Mutations in an antibody Fv modelled against a bacterial helix-turn-helix domain protein

The target was a bacterial helix-turn-helix domain protein, its residues written here without a prefix: MKAARLETSPRLQRVLDYLSDGREHSTLDIVVGASVCAVNSCIAELRANGYHITCRREGDVWLYRLVARAEAA

The starting Fv, with heavy (H:) and light (L:) chains each numbered sequentially, was: VH: QVQLQQSRAELARPGASVKMSCKASGYTFNFGIIQWVKQRPGQALEWIGYIYILSGSTKNNQKFKDKATLTADKSSSTAYMQLSSLTSDDSAVYYCARLFLGLWYWGQGTTLTVSS VL: DIVLTQSPAILSVTPGDSVSLSCRASQSVRDFLHWYQQRSHESPRLLITYATLSASGIPSRFSGNGSGTDFTLNINSVETEDFGMYFCQQTGYDPYTFGGGTKLEIK

This is the structural model for those sequences.
């Protein structure tokens, strides 16, 4: 497994928790709200942990939204 | 799969405080936002606030600012709501609901009766 | 605060009828609109999430449409277990708000 496991990664847990309101958040929102620096890496690792996080562009800003959860398998 | 279990019914006297719980279970890692909602008999639902289970961050409806205090214990995945300075207007069913994978899952409700 | 106005307040119908329930927001809530059913003495039951998506296990006769300010819950061929209260909730903006509800009752 190349991504950090969610259970042992406080930074991934903070990002996941911040996105758990189901709303859209910009890269900067996530930096500030989840206290992380490497947002793109955190999103990629969360996706590798099975979370569906959509991304869309509005103007010059990318917006992320948690829409699905990994199945327990 | 995802279960919300609320604490049992409460009977209280005016002026007292009560603390009710909402436990999220059915998954190995629990995260999310839990909203709290009040419903008086025969009436519409009123939003009290929400809390993030892991961070403990909250947002409260201004109407309930001095009435309801929301907390969470991330180690047990349990959210709590404390209601203070109870009056008969606080008699209601209180629900919690958790957002999980785009779906709102509701607890069974906790009935509070405040009688003088 | 975003006001959600549900109409009609009461719908009296015969089983087999098809109905539409309206929820109108005082300002755009995009797709952050949810529909619930509540039978007497029960917890709310999620029917439709994010305006159009069916919740798990919800019969196909329930559908939602709309975005922004105007939302509709459709019930094709009402069944006897469908009678009760229906309400909408927006979660796009703080504070979350609920509509006043529509009572679906037997004619």
């Amino acid at each position: 497994m190349k991504a950090a496991r969610l259970e042992t990664s406080p930074r991934l847990q903070r990002v996941l928790d911040y996105l758990s309101d189901g709303r859209e958040h910009s890269t900067l929102d996530i930096v500030v709200g989840a206290s992380v620096c490497a947002v793109n890496s955190c999103i990629a690792e969360l996706r590798a942990n099975g979370y569906h996080i959509t991304c869309r562009r509005e103007g010059d800003v990318w917006l992320y939204r948690l829409v699905a959860r990994a199945e327990a398998a | 799969q995802v279960q919300l279990q609320q604490s049992r019914a409460e009977l209280a006297r005016p002026g007292a405080s009560v603390k009710m719980s909402c436990k999220a279970s059915g998954y190995t890692f629990n995260f999310g936002i839990i909203q709290w909602v009040k419903q008086r008999p025969g009436q519409a639902l009123e939003w009290i606030g929400y809390i993030y289970i892991l961070s403990g961050s909250t947002k409260n409806n201004q109407k309930f600012k001095d009435k309801a205090t929301l907390t969470a214990d991330k180690s047990s995945s349990t959210a709590y709501m404390q209601l203070s300075s109870l009056t008969s207007d606080d008699s209601a069913v209180y629900y919690c609901a958790r957002l999980f994978l785009g779906l709102w899952y509701w607890g069974q409700g906790t009935t509070l009766t405040v009688s003088s | 605060d975003i006001v959600l106005t549900q109409s009609p307040a009461i719908l009296s119908v015969t089983p087999g009828d098809s109905v539409s329930l309206s929820c109108r927001a005082s300002q755009s809530v995009r797709d952050f609109l949810h529909w619930y059913q509540q039978r007497s003495h029960e917890s709310p039951r999620l029917l439709i999430t994010y305006a159009t998506l069916s919740a798990s296990g919800i019969p196909s006769r329930f559908s939602g449409n709309g975005s922004g300010t105007d939302f509709t819950l459709n019930i094709n061929s009402v069944e006897t277990e469908d009678f009760g209260m229906y309400f909408c909730q927006q979660t796009g903006y703080d504070p979350y708000t609920f509509g006043g509800g529509t009572k679906l009752e037997i004619k």

None of these binders was made or assayed, and all structures and effects on binding are predictions.

Round 1 changed I to F at position H:33 and T to S at position L:91, and the variant was expected to be a weaker binder than the starting design. The larger ring in CDR-H1 reached Y18 as well as D21, but L:S91 lacked the threonine's backbone hydrogen bond to R23. The pose shifted and H:Y52 lost its hold on D21, suggesting that the ring displaced a useful neighbour.

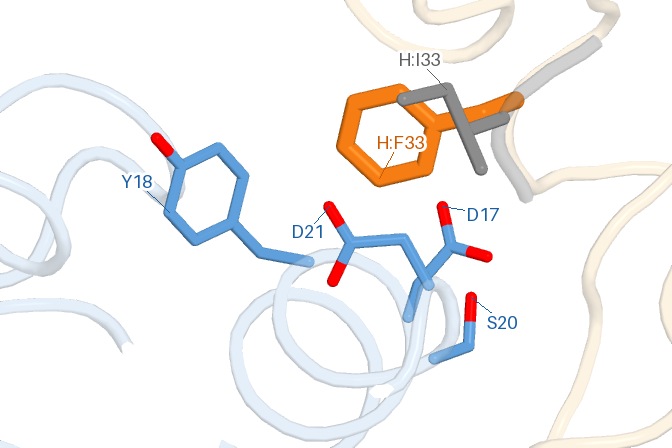
I to F at position H:33 near Y18 and D21, with the old binder laid onto the new pose, the old side chain gray, the new one orange and target residues blue. Throughout, dashed lines are the polar contacts of just the one model drawn; the text goes by what most predictions agree on, which may be fewer bonds.

Round 2 combined I to H at position H:33, L to N at position H:54 and L to Q at position H:101. The result was expected to be a stronger binder and became the incumbent. H:H33 kept the packing on D21 and added S20, including a backbone hydrogen bond. In CDR-H2, H:N54 gave up packing on Q13 but bonded to D17 through its backbone, while H:Q101 remained peripheral. H:Y50 gained a hydrogen bond to R23, and L:Y50 to the G22 backbone. Polar residues plausibly suited this acidic surface, though no mutation was tested alone.

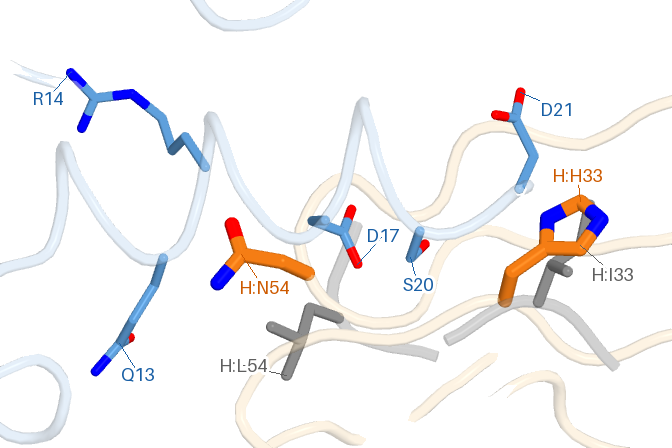
L to N at position H:54 and I to H at position H:33, with Q13, D17, S20 and D21.

In round 3, H to N at position H:33, Y to V at position H:52 and F to T at position L:32 gave what was expected to be a much weaker binder. H:N33 still bonded to S20, but valine could not replace the tyrosine's packing on D17, Y18 and D21 or its hydrogen bond to D21. L:T32 no longer lay against R23 and R65. The pose moved, probably for want of these broad aromatic surfaces.

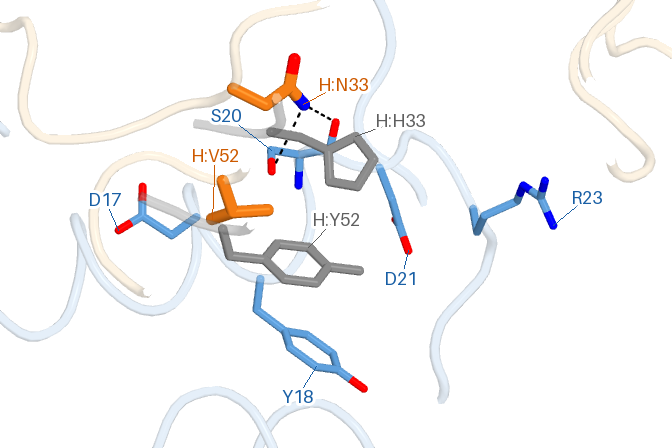
Y to V at position H:52 and H to N at position H:33, with D17, Y18, S20 and D21.

Round 4 introduced Y to H at position H:52, L to R at position H:99 and D to N at position L:31. This variant was expected to be a far weaker binder. It could not be placed reliably on the target, so its contacts were unknown. The replaced residues had engaged D21 and, at L:31, formed a salt bridge with R65 that neutral asparagine cannot make.

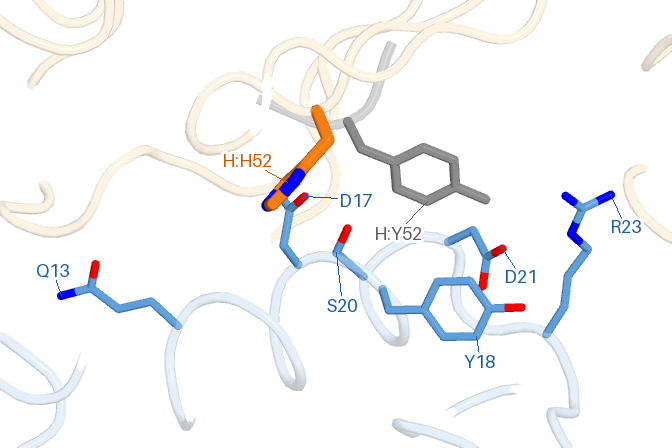
Y to H at position H:52 near D17, Y18 and D21, with the variant laid onto the earlier design's pose.

Round 5 paired Q to E at position H:101 with F to Y at position L:32, yielding an expected stronger binder that replaced the incumbent. The glutamate in CDR-H3 formed a salt bridge with R69, which glutamine had only grazed. The tyrosine in CDR-L1 preserved the packing on R23 and R65, and its hydroxyl allowed a hydrogen bond to the E24 backbone. Either addition could have contributed.

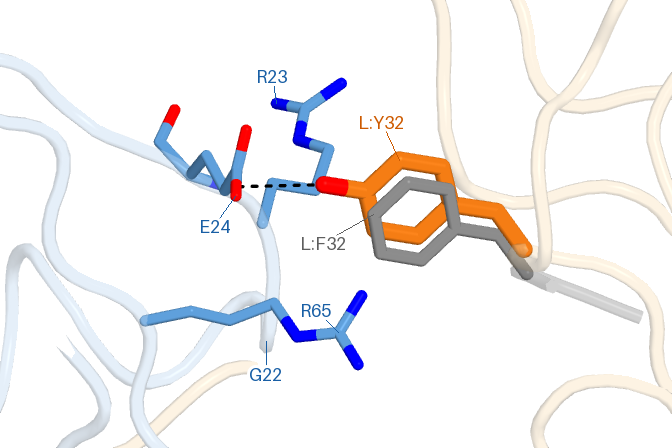
F to Y at position L:32, with R23, E24 and R65.

With L to I at position H:99 and D to H at position L:94, the round 6 variant was expected to be a much weaker binder. Isoleucine still packed on D21, but histidine in CDR-L3 forfeited the salt bridge to R23. The pose changed and H:H33 left S20. The missing negative charge seemed the likelier cause.

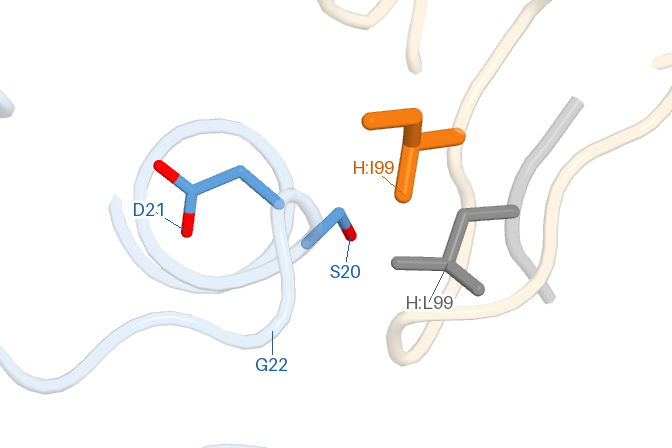
L to I at position H:99, with S20, D21 and G22.

Round 7 made a single mutation, F to V at position H:31, and the variant, expected to be a stronger binder, was carried forward. Phenylalanine had packed on L6, L16 and D17, whereas valine packed on Q13, L16 and D17. A compact hydrophobic side chain apparently fitted this helix face better.

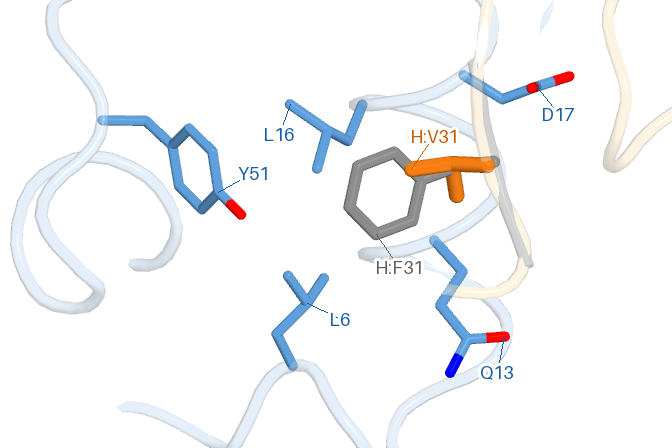
F to V at position H:31, with L6, Q13, L16 and D17.

Round 8 brought H to Y at position H:33, Y to G at position H:52 and Y to P at position L:93. The outcome was expected to be a far weaker binder. H:Y33 packed on S20 and D21 without the backbone hydrogen bond, glycine abandoned the contacts of H:Y52, and proline lost a marginal contact with R23. The binder shifted, suggesting that a tyrosine at H:33 could not stand in for the one removed.

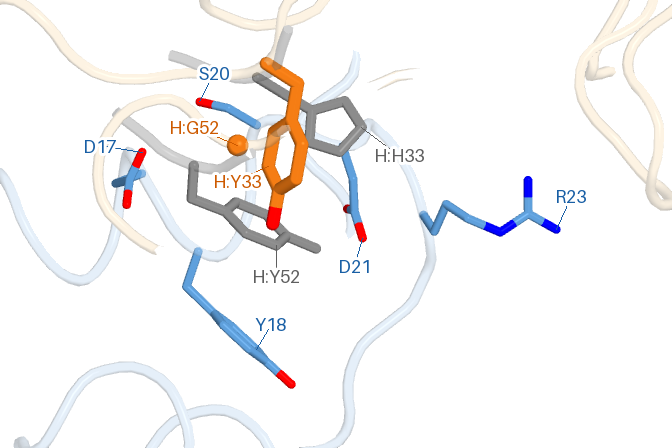
H to Y at position H:33 and Y to G at position H:52, with D17, Y18, S20 and D21.

The round 9 variant, with V to T at position H:31 and Y to L at position H:50, was expected to be a much weaker binder. Threonine retained L16 and D17 but not Q13. Leucine, having no hydroxyl, lost the hydrogen bond to R23, and that arginine now lay near the like-charged H:K59. H:Y52 also lost its bond to D21, so the disruption appeared to spread.

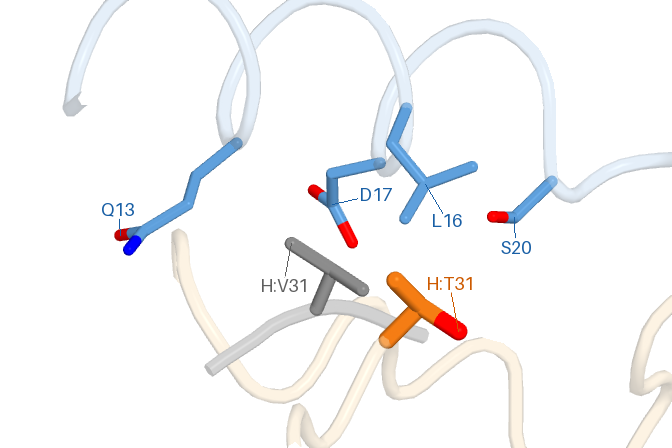
V to T at position H:31, with Q13, L16 and D17.

Round 10 changed only Y to N at position H:52, producing an expected weaker binder. Asparagine hydrogen-bonded to D17 but supplied neither the packing across D17, Y18 and D21 nor the bond to D21. A small polar group thus seemed a poor substitute for the ring and its hydroxyl.

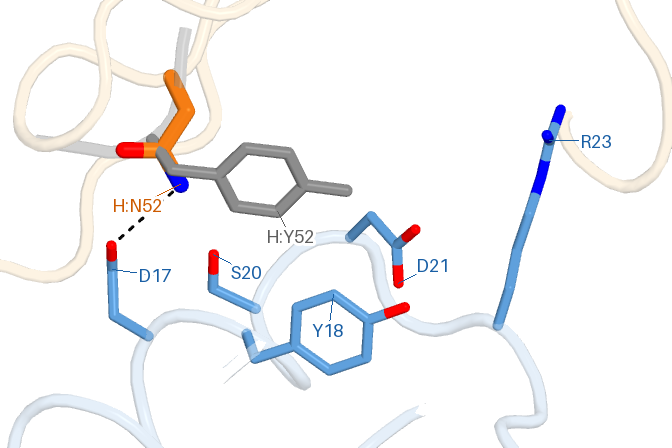
Y to N at position H:52, with D17, Y18 and D21.

Round 11 combined G to K at position H:32, R to N at position L:30 and D to A at position L:94, and was expected to give a far weaker binder. No trustworthy pose emerged. In the incumbent, the glycine backbone bonded to D17, perhaps leaving little room for lysine, while L:R30 and L:D94 formed salt bridges with E24 and R23. Removing L:R30 from the vicinity of R56 and R65 evidently did not compensate.

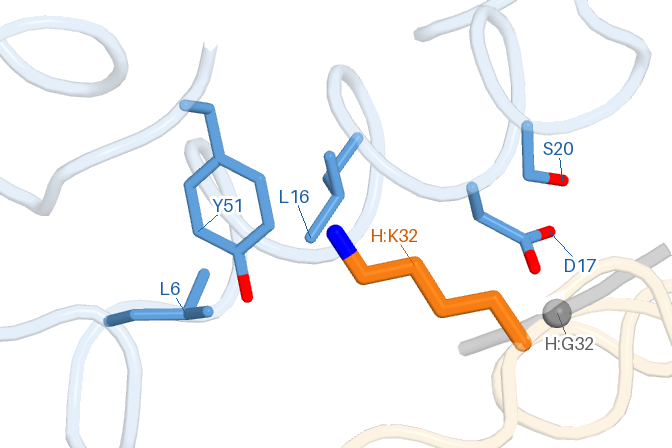
G to K at position H:32 near L16, D17 and S20, with the variant laid onto the earlier design's pose.

In round 12, G to Q at position L:92 and Y to Q at position L:96 left a variant expected to be a much weaker binder. Both original residues had only brushed the target, near R23, and neither glutamine gained a firm contact. The pose moved and H:H33 lost its bond to S20. The local contacts did not explain so large an effect.

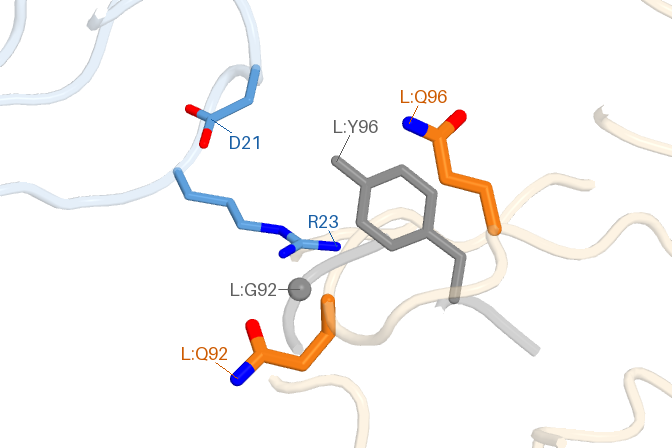
G to Q at position L:92 and Y to Q at position L:96, with D21 and R23.

Round 13 substituted F to L at position H:29 and Y to T at position L:32. This design was expected to be a far weaker binder. Leucine stayed on L6 and exchanged E7 for Q13, but threonine lost both the packing on R23 and the bond to the E24 backbone. As in round 3, it was probably too short to do an aromatic residue's work.

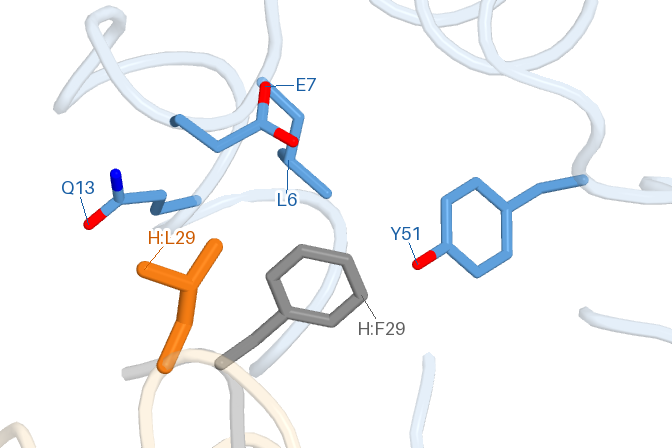
F to L at position H:29, with L6, E7 and Q13.

Round 14 restored starting residues through V to F at position H:31 and E to L at position H:101, and a much weaker binder was expected. Phenylalanine gained L6 but lost D17, and H:F29 left E7. Leucine packed on Y51 and R69, whereas the glutamate by then only skirted A68 and R69. The result agreed with round 7, although the lost charge may also have mattered.

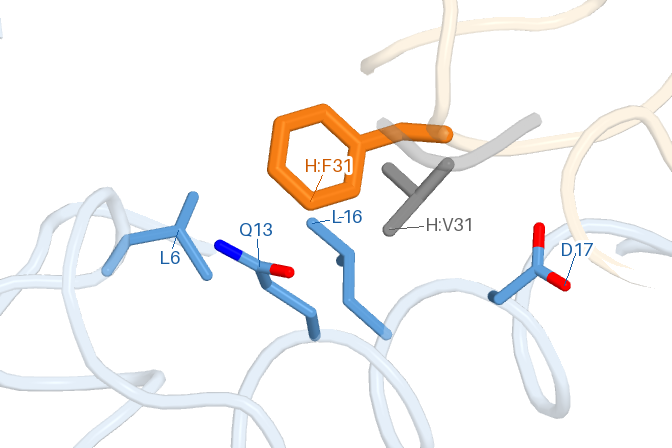
V to F at position H:31, with L6, Q13, L16 and D17.

After L to F at position L:53 in round 15, the variant was expected to be a comparable binder, and the incumbent was retained. The leucine in CDR-L2 had packed on E71, while phenylalanine made no persistent contact. This contact near the target's C-terminus therefore appeared dispensable.

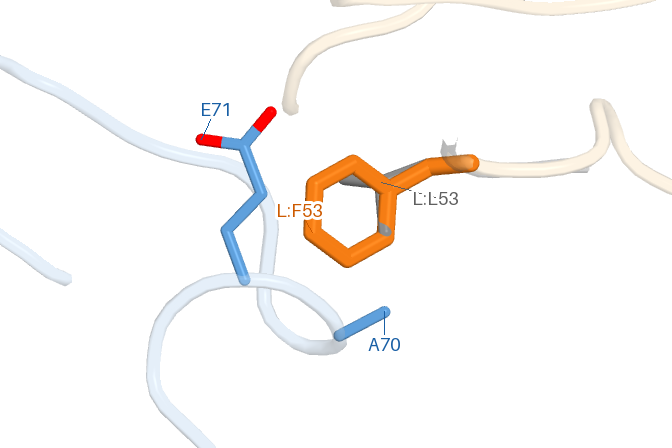
L to F at position L:53, with A70 and E71.

Round 16 made V to Y at position H:31 and D to W at position L:94, giving an expected far weaker binder. Tyrosine engaged D17, partly through its backbone, but left Q13 and L16. Tryptophan packed on R23 without pairing with its charge. The pose shifted, and hydrogen bonds to S20, D21 and R23 were lost, so bulk seemed to replace neither fit nor charge.

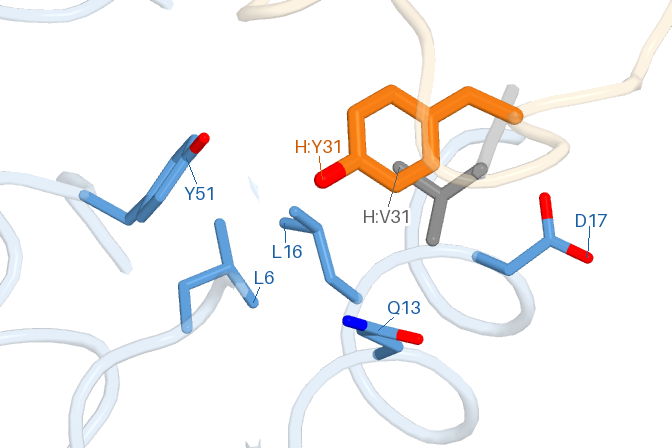
V to Y at position H:31, with Q13, L16 and D17.

Round 17 changed N to H at position H:30 and Y to D at position H:50, and the variant was expected to be a much weaker binder. Where asparagine had grazed Q13, histidine packed on and hydrogen-bonded to D17, and aspartate turned the hydrogen bond to R23 into a salt bridge. However, the binder moved and H:V31 lost its packing on Q13, L16 and D17. Attractive new pairs apparently came at the cost of the overall fit.

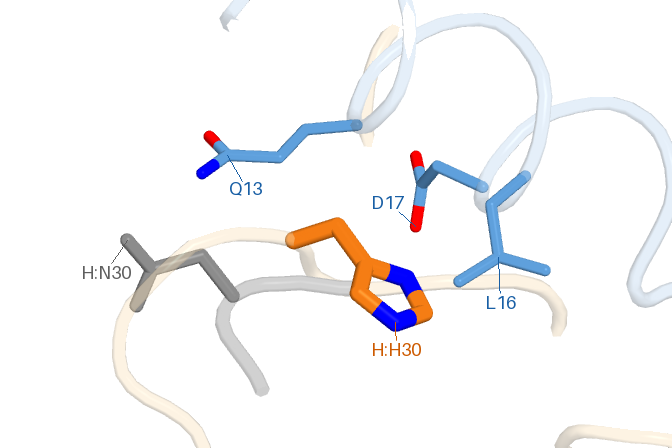
N to H at position H:30, with Q13, L16 and D17.

The best design was the incumbent from round 7, which differed from the start by H:V31, H:H33, H:N54, H:E101 and L:Y32. It had a confidently modelled interface and was expected to be a far stronger binder than the starting Fv: VH: QVQLQQSRAELARPGASVKMSCKASGYTFNVGHIQWVKQRPGQALEWIGYIYINSGSTKNNQKFKDKATLTADKSSSTAYMQLSSLTSDDSAVYYCARLFEGLWYWGQGTTLTVSS VL: DIVLTQSPAILSVTPGDSVSLSCRASQSVRDYLHWYQQRSHESPRLLITYATLSASGIPSRFSGNGSGTDFTLNINSVETEDFGMYFCQQTGYDPYTFGGGTKLEIK

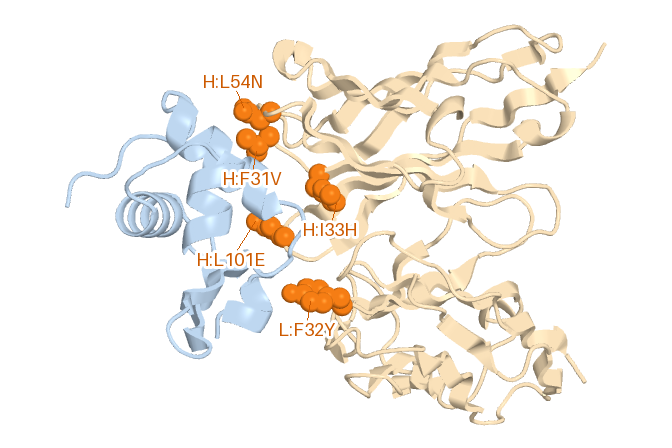
The final complex, with the target pale blue, the binder pale orange and side chains that differ from the start as orange spheres.

Overall, the predictions favored a binder gripping the target from Q13 to E24. On the helix, they preferred a compact hydrophobic residue at H:31 and a tyrosine at H:52 spanning D17, Y18 and D21, both supported by single mutations. Backbone hydrogen bonds from H:G32 and H:I53 to H:S55 converged on D17, with H:H33 at S20 and H:L99 at D21. Evidence from combined mutations favored tyrosines at H:50 and L:32 and an acid at L:94 around R23, along with the charge pairs of L:R30 with E24 and L:D31 with R65. The bridge from H:E101 to R69 did not persist, and L:53 tolerated a change. The predictions argued against aromatic bulk at H:31, shrinking the interface tyrosines, removing paired charges, and gaining local contacts at the price of a shifted pose.